Mutating a helical minibinder against XerC

How does a small protein grip a surface where greasy side chains lie among acids and bases? It has to cover the nonpolar patches without cutting charged groups off from both water and a partner. That is the problem at this mostly helical site on XerC, a tyrosine recombinase from Enterobacterales.

Target sequence: MKKRKHLTGNEIEKLLEISLEGTHGVRDYCIVYLSFTHGLRVSELCSLRLSDIDLEERTICIYRLKNGFSTIHPLRDKEVVMLRAWFKLRDEFNGADSEWVFLSAKGLKISRKRVYSLISNLGVMANIPVKVHPHMLRHSCGFALADQGVDTRLIQDYLGHRNIQHTVTYTASNSARFLKLWGRVQGRGVNSEGW

Starting binder, 78 residues in three helices: NKEEKEELRKELIEILKKLLRRLDTMKNEELKQRMYDILNRIADVLSGPSTIEEYKEVIEESKKLLEEVIAEEEREKQ

A model of the two together, with the target as the first chain:
């Protein structure tokens, strides 16, 4: 049986909405949405630090494995709302004094295995017809941006696909170049329709 | 009643979904700020020990705001 590599926008929406129904709905929503919106690998999600997120400036710093190249992405409105809510709840967790954004119910850094299990279970609960795993969220990010007409090179930079020695380092650190990324495709004149 | 609270929780989650679906595209800044405020209250009620009265109060307020949001979206289509 051949597995497709990404989820549709409707399937992503189903995952996000079903995540809210669980015991840790706010945390789980953030896990899914950050993974999709920023194309995070599981290890990158698990290793997010509180210092990587600036809710006042609405930015997230993503350290990419393999090339060691950091990018700064803008946070969407839904991310700011739900991350703020998660941080309030996180303050009540054991391990709240640690540096990690995502904690297990026991207060430890959330494990890759736990994230794999969480996302797979959400896929089943949402009746998605393929087995869902975290790397599909990263592929879905790339496909969604391409579908909106985003330039292929910009998508590659956003996802951290390559180590480009001649990439202008200051532009890679500047989130401003990504601010309208989820905005209107030509002819619409407004921000993204949420998806 | 535990069954009543669970039904209110389900209702509140559905309202949460509808507001989140509309947050990024809301252009009216005053209304958007009110959406931020109510979403934070919804999250608080869902996440902590909350009374039936607290559920009902936030559901009622959230429904009213959602109606305003939908009406604003209709005006923006003009």
């Amino acid at each position: 049986m051949k597995k497709r590599k990404h989820l549709t926008g409707n399937e992503i929406e189903k995952l996000l909405e079903i995540s809210l129904e669980g015991t840790h709905g706010v945390r789980d929503y953030c896990i899914v949405y950050l993974s999709f919106t920023h194309g995070l690998r599981v290890s990158e999600l698990c290793s997010l630090r509180l210092s990587d997120i600036d809710l006042e400036e609405r930015t997230i710093c993503i350290y990419r494995l393999k090339n060691g190249f950091s990018t700064i992405h803008p946070l969407r409105d839904k991310e700011v709302v739900m991350l703020r809510a998660w941080f309030k709840l996180r303050d009540e967790f054991n391990g709240a004094d640690s540096e990690w954004v995502f904690l297990s119910a026991k207060g430890l850094k959330i494990s890759r295995k736990r994230v794999y299990s969480l996302i797979s279970n959400l896929g089943v609960m949402a009746n998605i017809p393929v087995k869902v795993h975290p790397h599909m969220l990263r592929h879905s990010c790339g496909f969604a941006l391409a579908d909106q007409g985003v330039d292929t090179r910009l998508i590659q930079d956003y996802l951290g696909h390559r180590n480009i020695q001649h990439t202008v380092t200051y532009t890679a650190s500047n989130s401003a170049r990504f601010l309208k990324l989820w905005g209107r495709v030509q002819g619409r004149g407004v921000n993204s329709e949420g998806w | 009643n535990k069954e009543e609270k669970e039904e209110l929780r389900k209702e509140l989650i559905e309202i949460l979904k509808k507001l989140l679906r509309r947050l990024d595209t809301m252009k009216n800044e005053e209304l958007k700020q009110r959406m931020y405020d109510i979403l934070n209250r919804i999250a608080d009620v869902l996440s902590g020990p909350s009374t039936i009265e607290e559920y009902k109060e936030v559901i009622e307020e959230s429904k009213k705001l959602l109606e305003e949001v939908i009406a604003e979206e209709e005006r923006e289509k003009q």

All structures and binding effects here come from computer modelling, and none is measured. Each mutant is made from, and compared with, the best design so far, called the template.

Binder D24, on helix 1, forms a salt bridge with target R76, rests against K78 and lies near the like-charged D77. Is D24R expected to increase affinity for the target?

Result: No; a large decrease is expected. The arginine lies against target G194 and W195 instead. Reversing the charge removes the salt bridge, and the two basic target residues probably repel the new side chain.

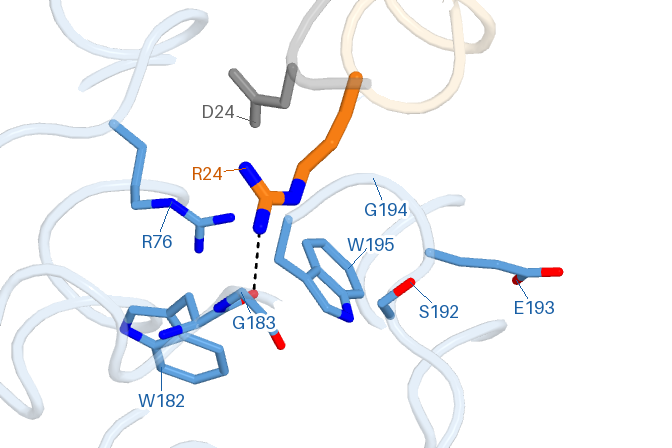
Binder mutation D24R with target R76, G194 and W195, showing the old side chain in gray, the new one in orange and target residues in blue. The close-ups each come from a single predicted structure, whose polar contacts are dashed; the description keeps to bonds found in a majority of the models.

On helix 2, binder Y36 hydrogen-bonds to target R58 and touches D77 and V81. Can Y36I be ordered without worrying about lost binding?

Result: Yes, predicted binding improves, and this mutant becomes the template. Isoleucine gives up the hydrogen bond but stays against target V81, while binder D24 gains contact with target R76. A compact nonpolar side chain may fit beside the valine more easily than a ring does.

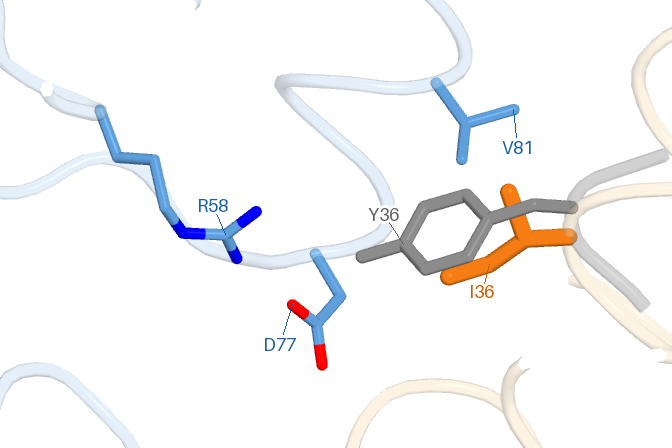
Binder mutation Y36I with target R58, D77 and V81.

Binder K63, on helix 3, has no lasting contact with the target. Relative to the template, would K63E be expected to raise or lower binding?

Result: Neither; predicted binding is about the same, and the template keeps K63. Glutamate finds no steady partner either, which probably explains why the charge matters little.

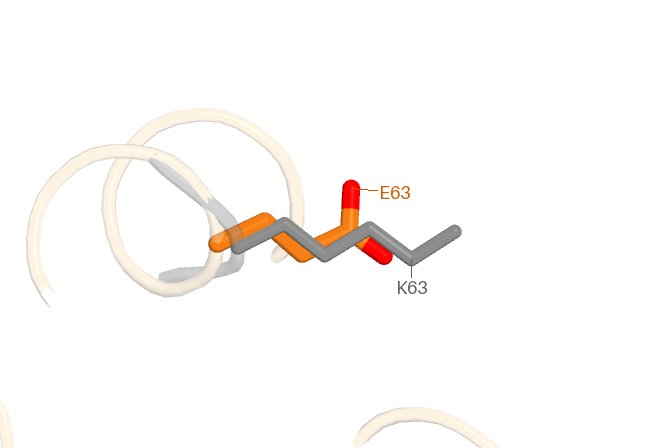
Binder mutation K63E, with no target residue near enough to be drawn.

Binder L23, on helix 1, leans on target D77 and K78. Is L23N expected to increase affinity?

Result: No; little change is expected, and L23 stays. Asparagine still touches target K78, and binder D24 gains a salt bridge to that lysine while losing other contacts. These exchanges may roughly cancel.

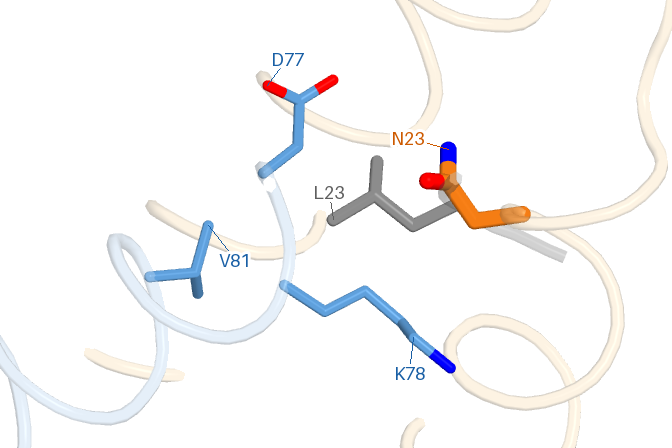
Binder mutation L23N with target D77, K78 and V81.

Binder L20, on helix 1, sits among target Y29, K78 and M82. Can L20F be made without sacrificing binding?

Result: Yes, binding is predicted to improve, and the template now carries both Y36I and L20F. Phenylalanine meets the same residues and probably fills the space between them more fully. Elsewhere, binder D24 gains a salt bridge with target K78, and binder N40 gains hydrogen bonding to target R84.

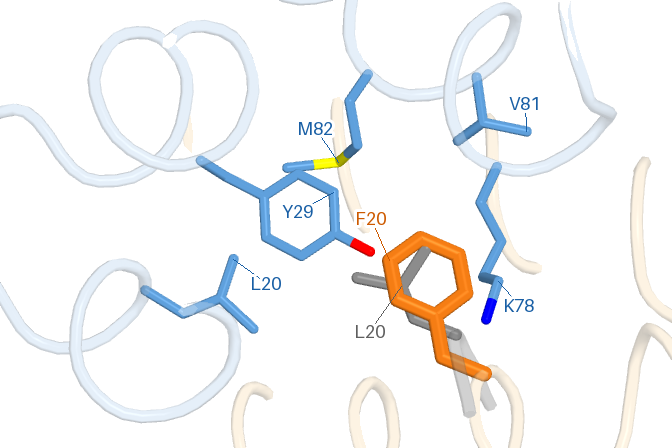
Binder mutation L20F with target Y29, K78 and M82.

Binder K17, on helix 1, lies along target E17 and pairs with the charge of target E21. Would K17N be expected to raise or lower binding?

Result: Lower it sharply, by the prediction. Asparagine only grazes target E17, and the salt bridge is gone. It seems to lack both the reach and the charge for this acidic patch.

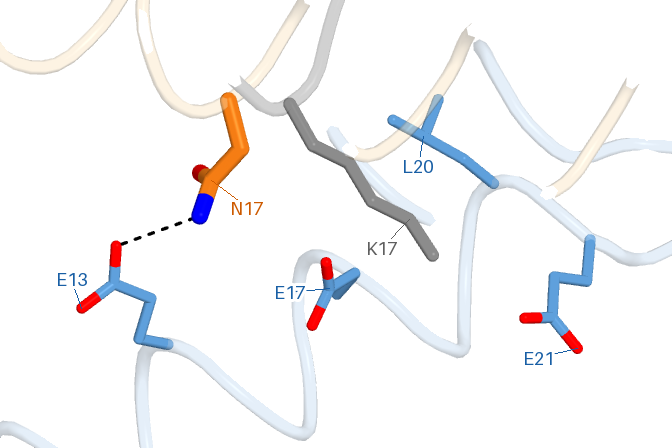
Binder mutation K17N with target E13, E17 and E21.

The template still has K17 beside those two target glutamates. Is K17Y expected to increase affinity?

Result: No; a decrease is expected. Tyrosine touches target L16, E17, L20 and Y29 and hydrogen-bonds to the target backbone. These contacts may explain why it fares less badly than asparagine, but they apparently cannot replace the charge pair.

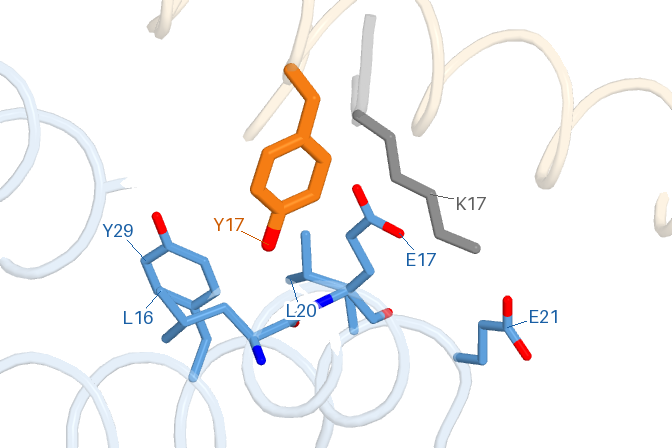
Binder mutation K17Y with target L16, E17, L20, E21 and Y29.

Binder L39, on helix 2, rests on target V81. Can L39W be ordered without fear of weaker binding?

Result: No, predicted binding drops steeply. Tryptophan reaches target M82 and A85 as well as V81, but binder N40 loses its hold on target R84. The bulky ring may keep the helix from seating properly.

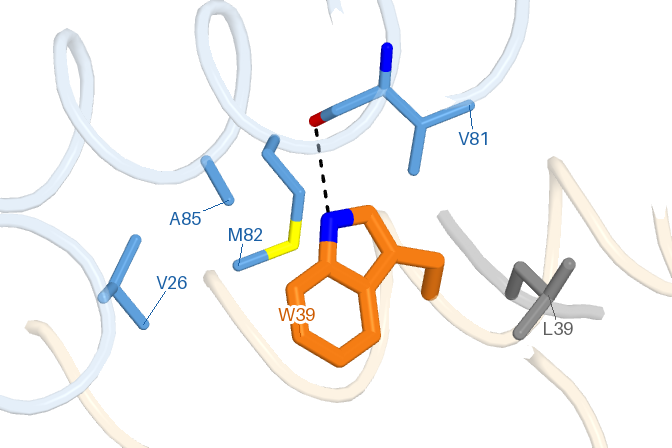
Binder mutation L39W with target V81, M82 and A85.

Binder I13, on helix 1, lies against target L20 and E21. Relative to the template, would I13S raise or lower predicted binding?

Result: Lower it, most likely. Serine scarcely reaches target L20, probably leaving that nonpolar surface poorly covered. Binder R9 also trades its hydrogen bonds to the backbone of target E21 and G22 for the backbone of target L20.

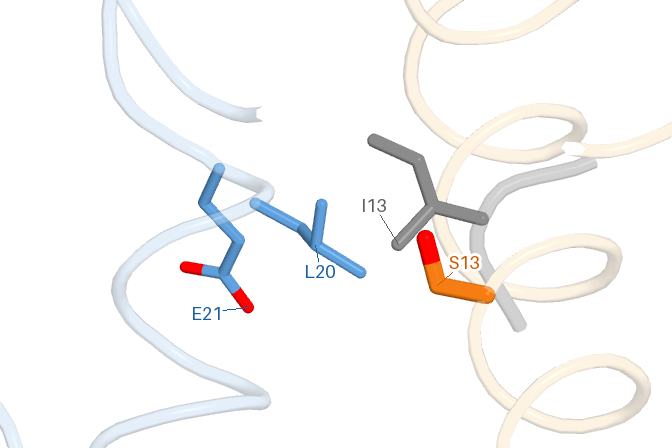
Binder mutation I13S with target L20 and E21.

Binder D44, on helix 2, forms salt bridges with target R84 and K88. Is D44W expected to increase affinity?

Result: No; essentially no change is expected, and D44 stays. Tryptophan lies against target K88, with a backbone hydrogen bond to it. The new contact may offset the lost salt bridges, or those bridges may contribute little.

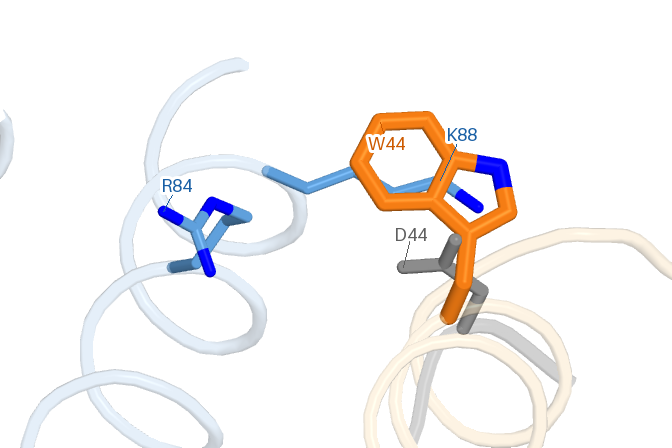
Binder mutation D44W with target R84 and K88.

Binder A43, on helix 2, just brushes target V81, M82 and A85. Can A43L be made without losing binding?

Result: No, binding is predicted to drop. Leucine presses on target M82 and A85, while contacts along binder helix 1 rearrange. The gap may be too shallow to take a larger side chain without disturbing the fit.

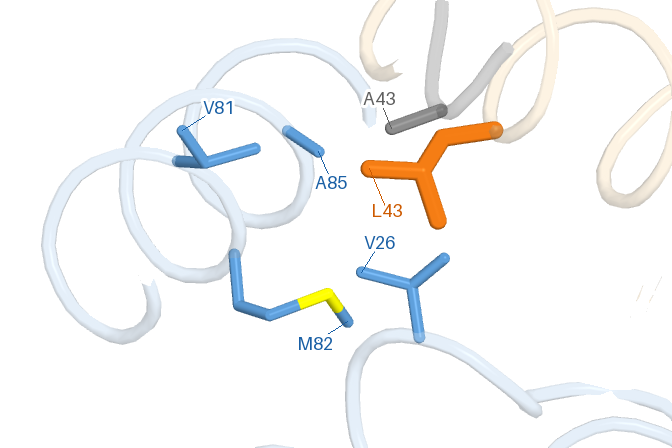
Binder mutation A43L with target V26, V81, M82 and A85.

In the current template, binder D24 pairs with both R76 and K78 of the target. Would D24W be expected to raise or lower binding?

Result: Lower it greatly, in the model. Tryptophan settles against target Y29 and K78, the binder shifts position, and binder I13 leaves target L20. Lost charge and added bulk probably both contribute.

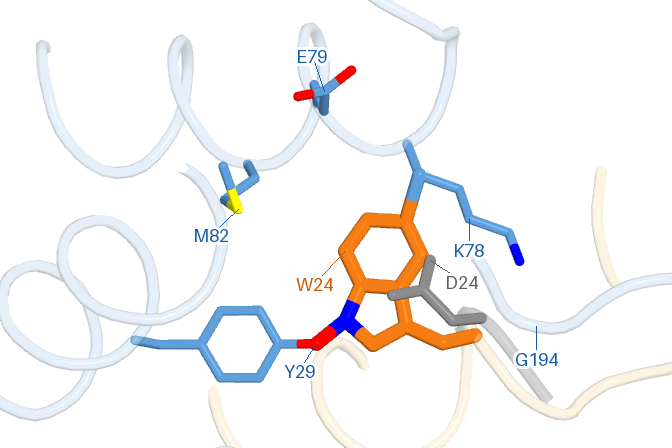
Binder mutation D24W with target Y29, K78 and M82, the old binder overlaid on the new pose.

Binder N40, on helix 2, touches target R84 and hydrogen-bonds to it through both side chain and backbone. Is N40L expected to increase affinity?

Result: No; a large decrease is expected. Leucine contacts target V81 and R84, but the hydrogen bonds disappear, as does the salt bridge from binder D44 to that arginine. Target R84 seems to need a polar partner here.

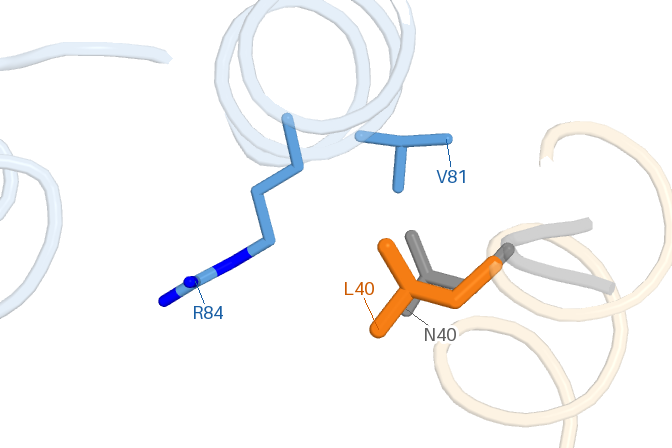
Binder mutation N40L with target V81 and R84.

Binder F20 nestles among target Y29, K78 and M82. Can F20Y, which adds a hydroxyl, be ordered without worrying about binding?

Result: No, predicted binding falls a long way. Tyrosine keeps those neighbours and adds target V81, so its own contacts do not explain the loss. The hydroxyl may be costly to bury, and binder R9 and N40 both lose hydrogen bonding.

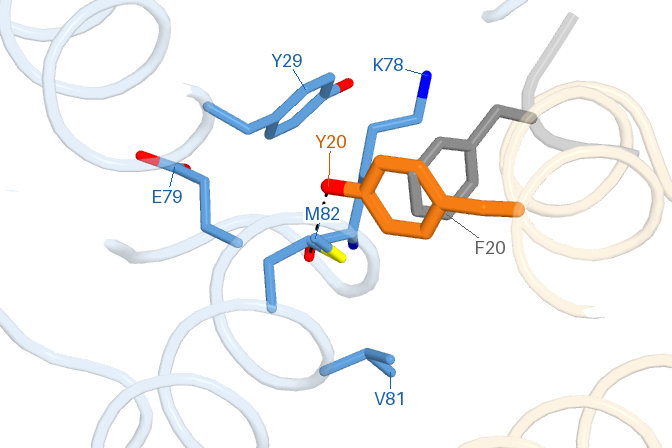
Binder mutation F20Y with target Y29, K78, V81 and M82.

Binder D24 bridges target R76 and K78 but also sits near the acidic target D77. Would D24S raise or lower predicted binding?

Result: Lower it, most likely. Serine loses both salt bridges and makes only glancing contact with target S192. Since small, bulky and positive replacements all fare worse, the negative charge is probably what counts.

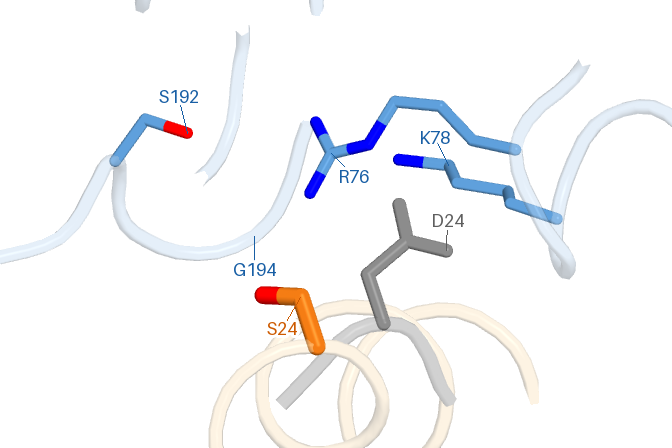
Binder mutation D24S with target R76, K78 and S192.

Binder I13 still covers target L20 and E21 in the template. Is I13Y expected to increase affinity?

Result: No; a large decrease is expected. Tyrosine instead touches target V26 and hydrogen-bonds to its backbone, the binder moves, and binder L16 loses target L20. Taken with the serine mutant, this suggests a need for a medium-sized nonpolar side chain.

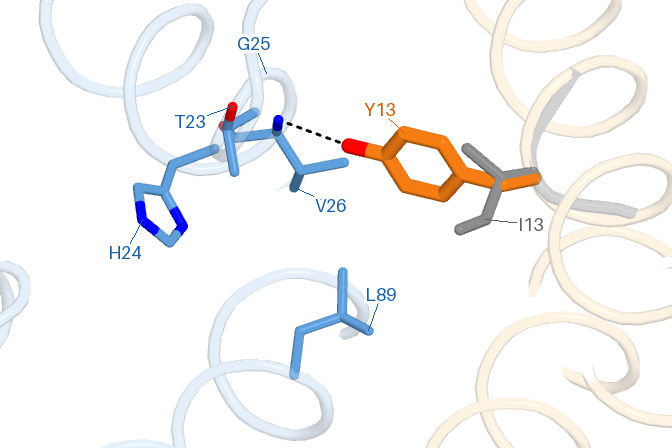
Binder mutation I13Y with target T23, H24, G25 and V26, the old binder overlaid on the new pose.

The best design of the series carries Y36I and L20F. Its predicted binding is far better than that of the starting binder, and its interface is modelled with confidence.

Final sequence: NKEEKEELRKELIEILKKLFRRLDTMKNEELKQRMIDILNRIADVLSGPSTIEEYKEVIEESKKLLEEVIAEEEREKQ

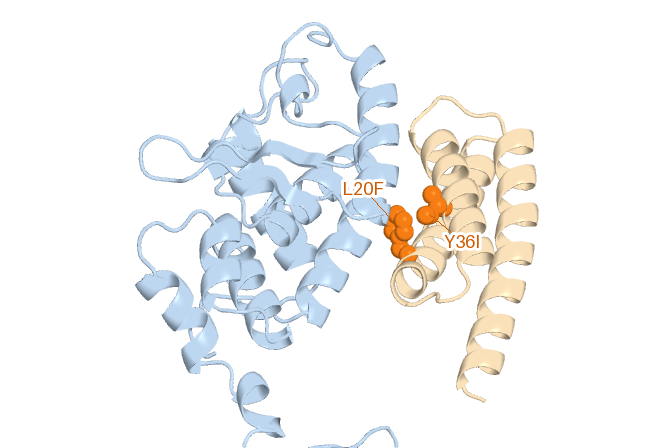
The whole final complex, with the target in pale blue, the binder in pale orange and the changed side chains, F20 and I36, as orange spheres.

What does this target want from a binder? The predictions favor a closely fitted nonpolar centre on helices 1 and 2: binder I13 on target L20, binder F20 among target Y29, K78 and M82, and binder L39 on target V81. They prefer isoleucine to tyrosine at binder position 36, which rests on target D77 in the final complex, and a small side chain at position 43.

Around that centre they favor matched polar partners: a long positive side chain at binder position 17 for target E21, an acid at 24 for target R76 and K78, and a hydrogen-bonding amide at 40 for target R84. Binder positions 23, 44 and 63 each tolerate the one substitution tried. The predictions argue against removing the charge at 17 or 24, making 40 nonpolar, adding a hydroxyl at 20, enlarging 39 or 43, or making 13 much smaller or larger.